Biochemist: The target is the HTH-type transcriptional activator HxlR from Leptotrichia hongkongensis: MENRITIEKYIQNQAISEIEDNCLKSTQDFLKLLSSKWTINILYVLNKNSIKRFGELKKEIPGITSVMLSSTLRKLEKFDVISRKQFNSIPPQVEYFLTKKGKKLIFIFYEIDTWLGKI

The starting minibinder has 93 residues: SSASKLFLLALLKLIKVFLQDDEPLGEQIKALDQAYENAKNQMEAYIQKKVESGDITEEELKEMKQMLKDFKNLFKKFRKVLEEELEEEEEEN

Co-folded model of the target and the binder:
Amino acid sequence: MENRITIEKYIQNQAISEIEDNCLKSTQDFLKLLSSKWTINILYVLNKNSIKRFGELKKEIPGITSVMLSSTLRKLEKFDVISRKQFNSIPPQVEYFLTKKGKKLIFIFYEIDTWLGKI
Amino acid sequence: SSASKLFLLALLKLIKVFLQDDEPLGEQIKALDQAYENAKNQMEAYIQKKVESGDITEEELKEMKQMLKDFKNLFKKFRKVLEEELEEEEEEN
Repeated sequence: MENRITIEKYIQNQAISEIEDNCLKSTQDFLKLLSSKWTINILYVLNKNSIKRFGELKKEIPGITSVMLSSTLRKLEKFDVISRKQFNSIPPQVEYFLTKKGKKLIFIFYEIDTWLGKI
Repeated sequence: SSASKLFLLALLKLIKVFLQDDEPLGEQIKALDQAYENAKNQMEAYIQKKVESGDITEEELKEMKQMLKDFKNLFKKFRKVLEEELEEEEEEN
């Protein structure tokens, strides 16, 4: 968890507001996703494949509140980074899964972190 | 620095192409190659301009060349992922 703050700092220090092209809004939204420390942690936990439920995710991520987890999962779902599946059990169960895009995003975080560690 | 901002912008464009999922993999790989070539040419032109003006130390030149090498290595890793996906898709057909 603590080792991912360098990526957040790097993005924040680059004065993102100076980016001026036709994809500015989608680029800003993507940078916000990359700069959230909860994003990396949620993706890492989901990548283990044994942890799929809200309560399990919350337990594995120190310091996250239910509100923070819920709002971050909604953003990740909106970007098609995760998918949400509801089962007809009693009580009803909701499970979260990485999409192909989500797995690629984990790969990106790993490669960028490796690159930043060399500097 | 201006070099660091140029590099970040290039990296973000490469990442955007890599995450794209609304085109065939063959077209996505071509787009990735083009994004890399465009960014490489911009970085090389920036370096050449700094060398010609004499407004660069030997240490700064070494750092910029290392950034270009790191960018190439990242591109190769992204490209390899897409190539493997294309091979898997072709094997299923």

Where do they meet?

Structural biologist: Binder helix 1 lies against a largely hydrophobic surface including target Y10, I19, F30, L31, I108 and I112. Helix 3 meets target F107, E111 and W115, and salt bridges reach target E18, K101, K104 and E111. Names like Y10 always mean target residues; binder residues go by position. All structures and binding outcomes here are computed, not measured.

Biochemist: The first design has K to R at position 5, K to R at position 16 and F to W at position 18. Lysine 5 pairs with target E18, lysine 16 grazes S26 and T27, and phenylalanine 18 rests against K104, F107 and I108. What happens to binding?

Structural biologist: It is predicted to go down, so the starting design remains the incumbent, our best so far. No reliable binding arrangement emerges. Tryptophan may be too bulky here, though either arginine could also contribute.

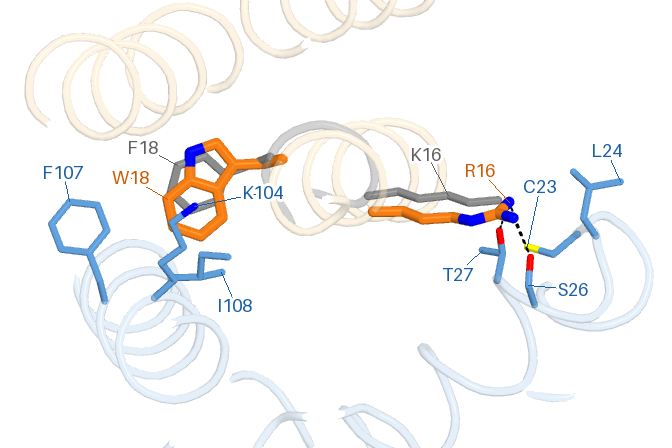
F to W at position 18 and K to R at position 16 near target S26, T27, F107 and I108, with old side chains gray, new ones orange and target residues blue. The close-ups each come from a single predicted structure, whose polar contacts are dashed; the text goes by what most predictions agree on, which may be fewer bonds.

Biochemist: Next come K to E at position 16, G to A at position 26 and M to L at position 67. Only the lysine reaches the target, brushing S26 and T27. Should these go into affinity maturation?

Structural biologist: Yes; they seem to boost predicted binding, and this becomes the incumbent. Glutamate 16 hydrogen-bonds to target T27, leucine 67 skims W115, and alanine 26 makes no lasting contact. A carboxylate suits a hydroxyl-bearing neighbour, which may explain the gain, but no replacement is isolated.

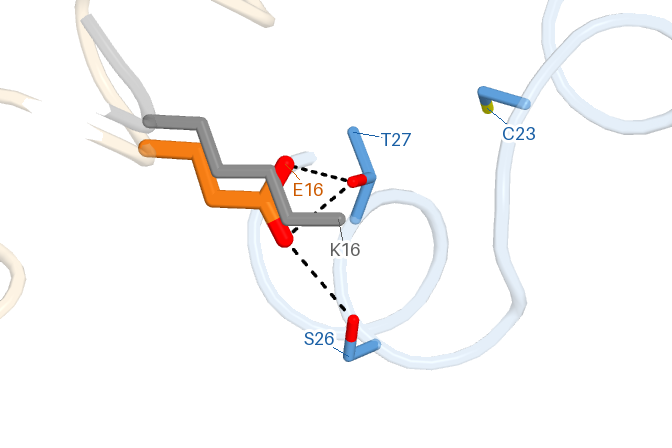
K to E at position 16, beside target C23, S26 and T27.

Biochemist: Consider L to V at position 8, E to L at position 16 and L to V at position 67. Leucine 8 contacts target Y10, Q14 and I19, glutamate 16 bonds to T27, and leucine 67 skims W115. Is binding enhanced?

Structural biologist: No, it is diminished in the model. The binder shifts, neither valine holds a contact, leucine 16 only grazes T27, and position 9 leaves I19. Shorter side chains and the missing hydrogen bond could both matter.

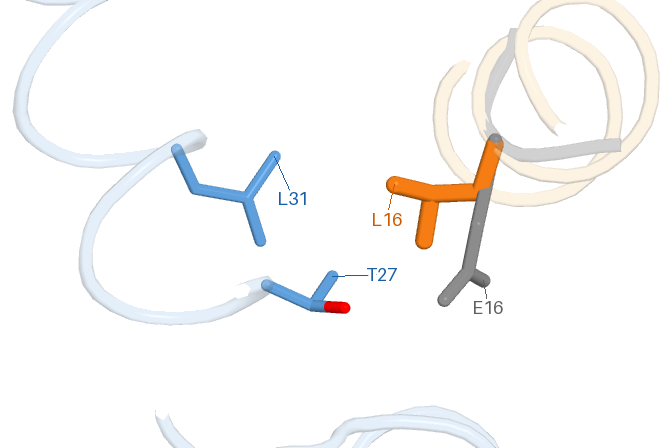
E to L at position 16 near target T27 and L31, with the old binder laid onto the new pose.

Biochemist: Take L to F at position 11, F to Y at position 18 and L to E at position 67. Leucine 11 sits against target I112, phenylalanine 18 against K104, F107 and I108, and leucine 67 lightly against W115. What happens to binding?

Structural biologist: It is expected to fall sharply, and the binder cannot be placed with confidence. Extra bulk or a poorly accommodated hydroxyl might disrupt the hydrophobic face, as might the new charge.

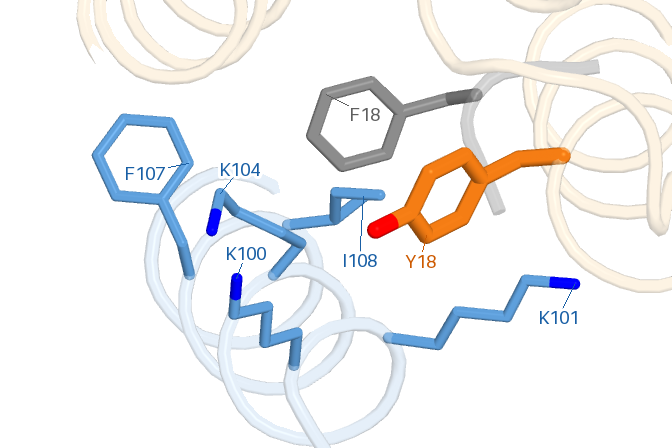
F to Y at position 18, near target K104, F107 and I108.

Biochemist: Glutamate 85, on helix 3, forms a salt bridge with target K104. Should E to D at position 85 go forward?

Structural biologist: It is optional; predicted binding seems unaffected, and the incumbent stays. Aspartate pairs with both K100 and K104, so either acid apparently serves beside these flexible lysines.

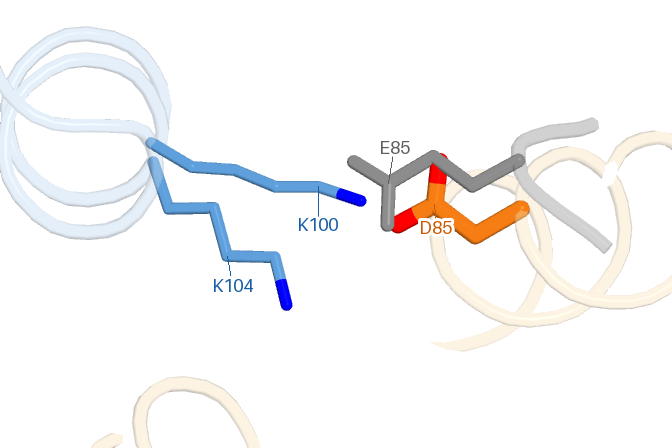
E to D at position 85, with target K100 and K104.

Biochemist: Another design combines F to Q at position 18, L to M at position 19 and E to Y at position 85. Phenylalanine 18 covers target K104, F107 and I108; leucine 19 meets F30, K101, K104, L105 and I108; glutamate 85 pairs with K104. Is binding enhanced?

Structural biologist: No, computed binding is greatly diminished, with no dependable complex. Giving up an aromatic contact and a salt bridge together is a plausible cause.

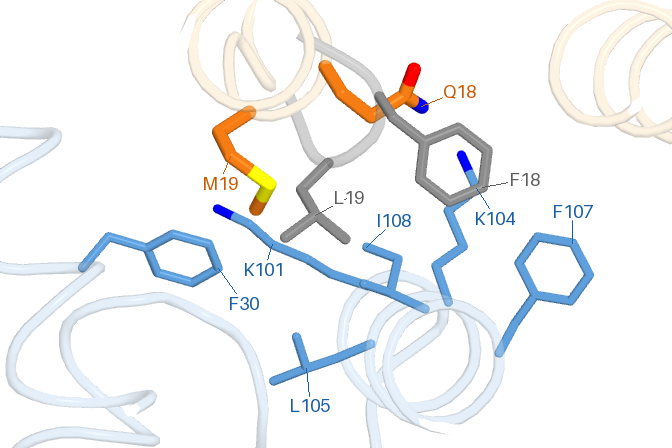
L to M at position 19 and F to Q at position 18, laid onto the earlier pose near target F30, K104, F107 and I108.

Biochemist: Now F to I at position 7, L to R at position 8 and E to R at position 85. Phenylalanine 7 leans on target W115, leucine 8 on Y10, Q14 and I19, and glutamate 85 pairs with K104. What happens to binding?

Structural biologist: It is predicted to drop steeply, and no trustworthy placement results. Arginine 8 would bring charge into a largely nonpolar patch, while arginine 85 could repel K104.

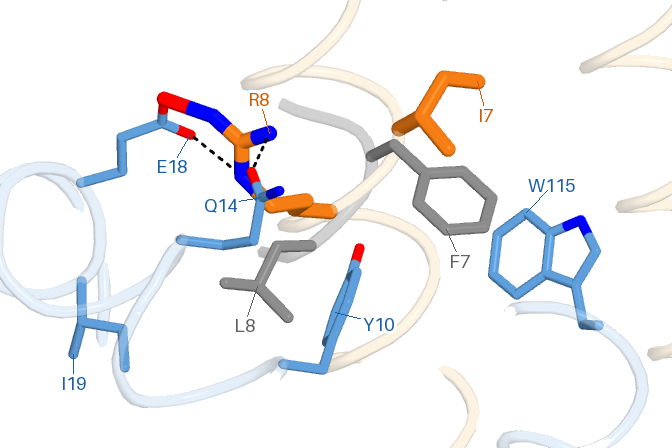
L to R at position 8 and F to I at position 7, near target Y10, Q14, I19 and W115.

Biochemist: What about L to V at position 12, E to S at position 16 and D to F at position 70? Leucine 12 touches target T27 and L31, glutamate 16 bonds to T27, and aspartate 70 rests against and hydrogen-bonds to W115. Should these go forward?

Structural biologist: No; they seem to undermine modelled binding. Valine 12 and phenylalanine 70 keep those neighbours, but serine 16 loses contact, both hydrogen bonds vanish, and leucine 11 leaves I112. These losses may add up.

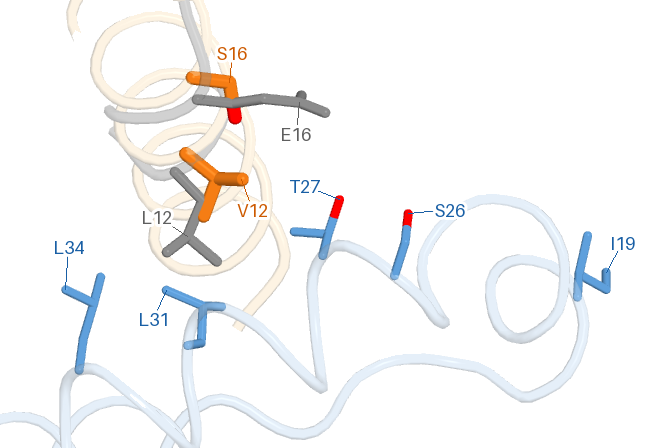
L to V at position 12 and E to S at position 16, near target S26, T27 and L31.

Biochemist: Then come I to V at position 56, D to G at position 70 and K to E at position 76. Only the aspartate has a steady partner, target W115. Is binding enhanced?

Structural biologist: No, it is essentially unaltered in the prediction, so the incumbent stands. Glycine 70 scarcely reaches W115, but serine 4 gains a backbone hydrogen bond with Y10, and leucine 74 meets I112. The aspartate's hydrogen bond appears dispensable, or compensated for.

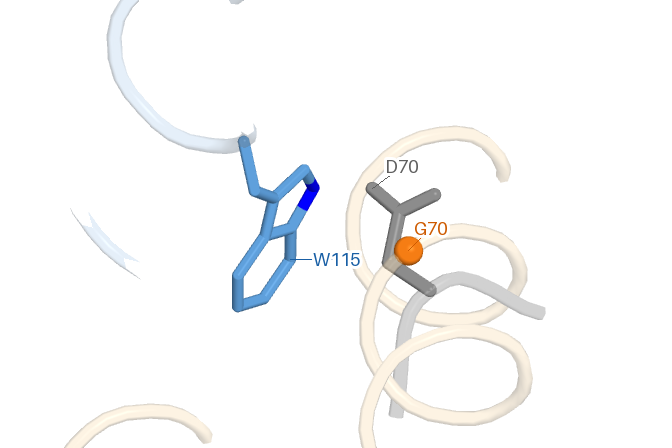
D to G at position 70, beside target W115.

Biochemist: Leucine 8 lies against target Y10, Q14 and I19. What happens to binding with L to F at position 8?

Structural biologist: It is predicted to go up, giving a new incumbent. The ring contacts Y10 and Q14, while isoleucine 15 loses touch with F30. These contacts alone don't explain the gain; perhaps the broader ring fills the space better.

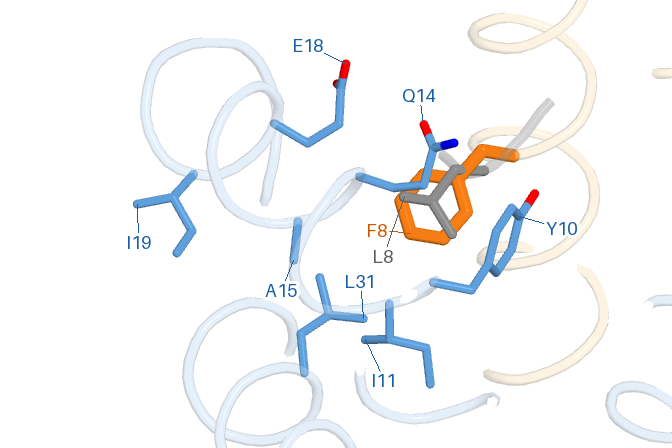
L to F at position 8, among target Y10, I11, Q14, I19 and L31.

Biochemist: Leucine 19 sits among target F30, K101, K104, L105 and I108. Should L to F at position 19 go into affinity maturation?

Structural biologist: Yes; it seems to boost computed binding, and it joins the incumbent. The ring keeps F30, K101 and I108, trading K104 and L105 for F79 and V81. Positions 12 and 15 gain contact with F30, and 15 also with I112. Deeper hydrophobic packing probably seats the helix better.

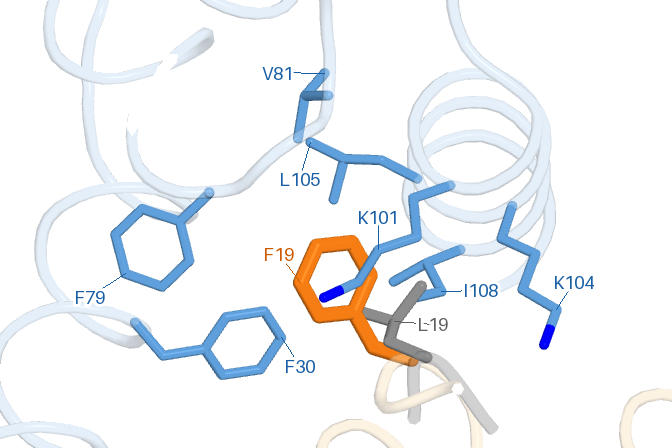
L to F at position 19, among target F30, F79, V81, K101 and I108.

Biochemist: Lysine 50, on helix 2, has no consistent target partner. Does K to R at position 50 enhance binding?

Structural biologist: No, predicted binding is essentially unaltered, and lysine stays. Arginine likewise finds no partner, and keeping the charge away from the interface presumably changes little.

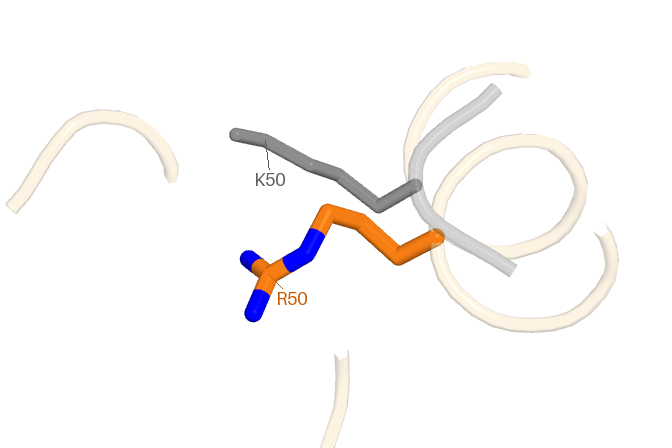
K to R at position 50, with no target residue close enough to draw.

Biochemist: Next are I to R at position 15, D to G at position 70 and E to D at position 85. Isoleucine 15 nestles among target F30, I108 and I112, while the two acids belong to helix 3's contacts with W115 and the lysine edge. What happens to binding?

Structural biologist: It is expected to plunge, leaving no convincing complex. Both helix 3 replacements are tolerated in earlier designs, so burying arginine among hydrophobic residues is the likeliest cause, though it isn't tested alone.

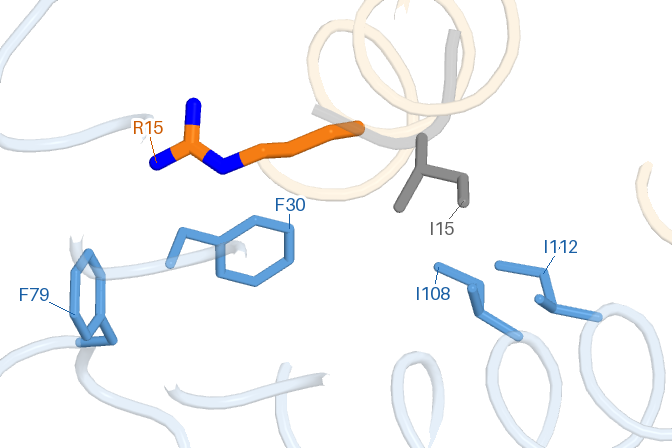
I to R at position 15, near target F30, F79, I108 and I112.

Biochemist: In the incumbent, phenylalanine 8 now touches target Y10, I11, Q14, I19 and L31. Should F to N at position 8 go forward?

Structural biologist: No; it seems to undermine predicted binding severely. Asparagine retains only Y10, adding a backbone hydrogen bond. Position 9 loses I19, and positions 12 and 16 lose F30. New contacts elsewhere with W115 and I119 apparently cannot replace the ring's packing.

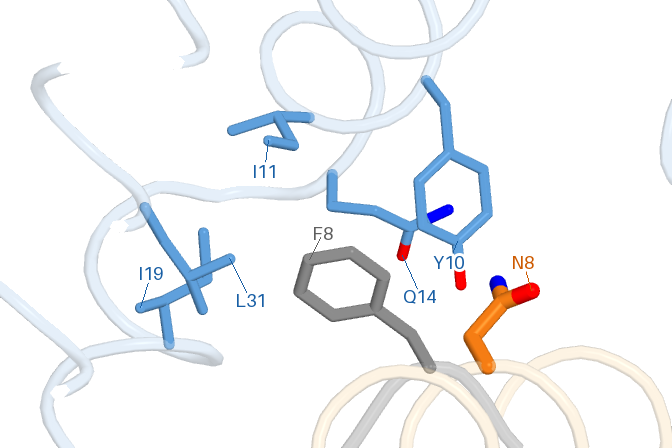
F to N at position 8, with target Y10, I11, Q14, I19 and L31.

Biochemist: Consider F to D at position 8, E to N at position 16 and Q to H at position 28. The ring occupies that same patch, glutamate 16 bonds to target T27 and touches F30, and glutamine 28 grazes K104. Is binding enhanced?

Structural biologist: No, modelled binding is diminished. Aspartate 8 hydrogen-bonds to Y10 and W115 but gives up the ring's other partners, while positions 16 and 28 keep theirs. Contacts elsewhere rearrange. Lost hydrophobic packing probably outweighs the new polar bonds.

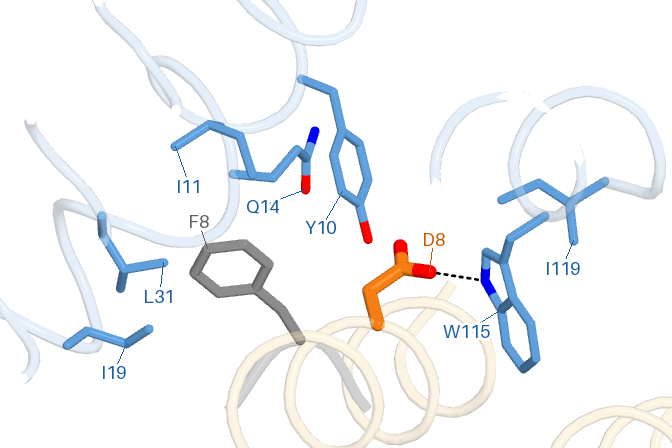
F to D at position 8, near target Y10, I19, L31 and W115.

Biochemist: What happens to binding with F to L at position 8 alone, replacing the ring that spans target Y10, I11, Q14, I19 and L31?

Structural biologist: It is predicted to go down. Leucine misses I11 and L31, and position 12 loses F30, although glutamate 16 adds a hydrogen bond to S26. Size seems to matter here alongside hydrophobicity.

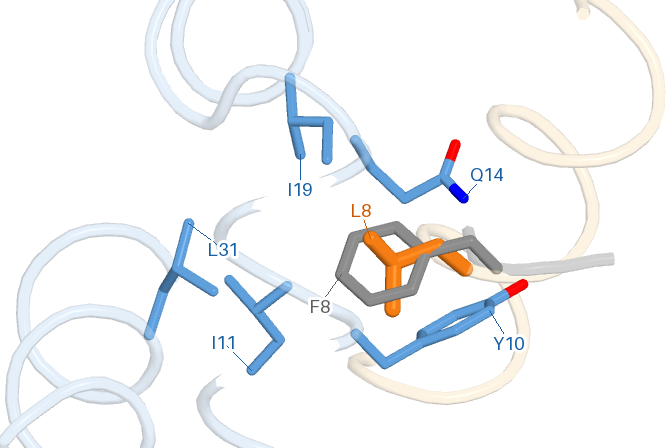
F to L at position 8, among target Y10, I11, Q14, I19 and L31.

Biochemist: Now take F to L at position 8, E to Q at position 16 and F to L at position 19. The first ring covers the target's Y10 patch, the glutamate meets T27 and F30, and the second ring contacts F30, F79, V81, K101 and I108. Should these go forward?

Structural biologist: No; they seem to undermine computed binding badly. Leucine 8 holds just Y10 and Q14, leucine 19 misses F79 and V81, and glutamine 16 keeps the T27 hydrogen bond. Losing both rings probably compounds the cost, consistent with their single replacements.

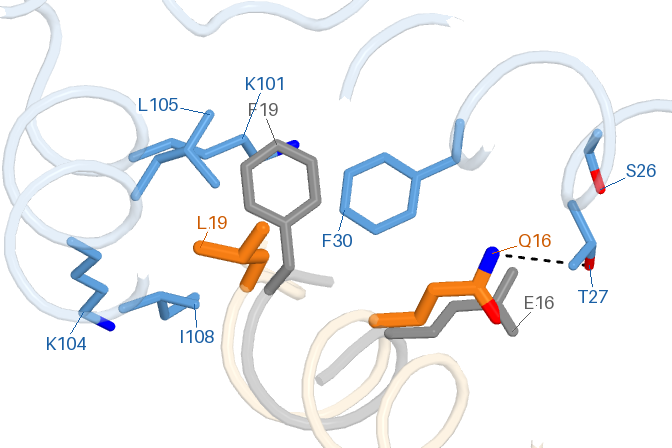
F to L at position 19 and E to Q at position 16, near target T27, F30, K101 and I108.

Biochemist: Another design has K to N at position 5, L to I at position 9 and I to M at position 15. Lysine 5 now only brushes target Q14, A15 and E18, leucine 9 touches I19, and isoleucine 15 meets F30, I108 and I112. Is binding enhanced?

Structural biologist: Yes, it is enhanced in the prediction, making this the incumbent. Positions 9 and 15 keep their partners, and asparagine 5 stays peripheral. Glutamate 16 adds a hydrogen bond to S26, glutamine 20 gains a backbone one with K104, and phenylalanine 19 trades I108 for L33. Subtle repacking may be responsible, but no single replacement can take the credit.

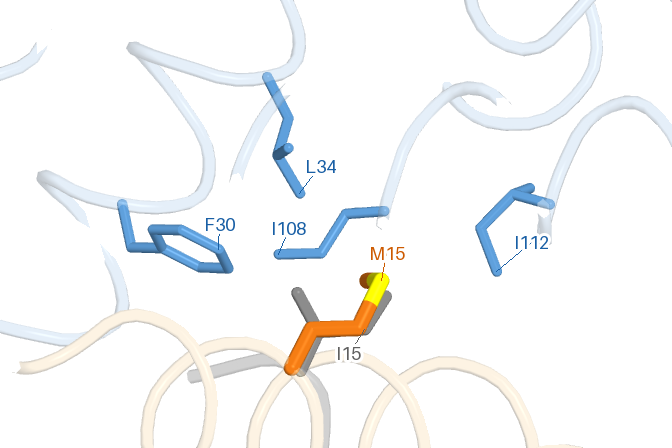
I to M at position 15, among target F30, L34, I108 and I112.

Biochemist: Which design comes out best overall?

Structural biologist: That one, which has a confidently modelled interface and is predicted to bind far better than the start: SSASNLFFIALLKLMEVFFQDDEPLAEQIKALDQAYENAKNQMEAYIQKKVESGDITEEELKEMKQLLKDFKNLFKKFRKVLEEELEEEEEEN

It carries asparagine 5, phenylalanine 8, isoleucine 9, methionine 15, glutamate 16, phenylalanine 19, alanine 26 and leucine 67.

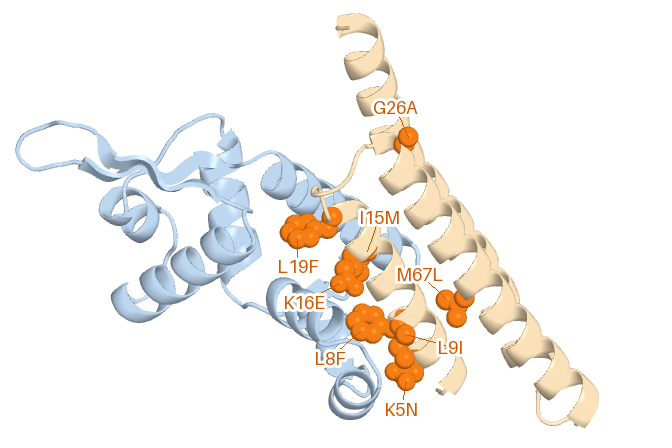
The whole final complex, with the target pale blue, the binder pale orange and side chains that differ from the start as orange spheres.

Biochemist: So what does this target want from a binder?

Structural biologist: The predictions favor a hydrophobic face on helix 1, anchored by phenylalanine at position 8, against target Y10, I19 and L31, and at position 19, against F30 and V81. Single replacements support both. Between them, positions 9, 11, 12 and 15 suit nonpolar chains such as leucine, isoleucine and methionine. Phenylalanines 7 and 18, against W115 and F107, look worth keeping, as does a hydrogen-bonding glutamate at 16 beside S26 and T27, though that evidence comes from combined replacements.

Helix 3 adds hydrophobic contacts from positions 74, 78 and 81 and a salt bridge from lysine 77 to target E111, all left unvaried. Either acid suits position 85. The predictions disfavor smaller or polar residues at position 8 and, less directly, positive charge at 15 or 85 and extra bulk at 11 or 18.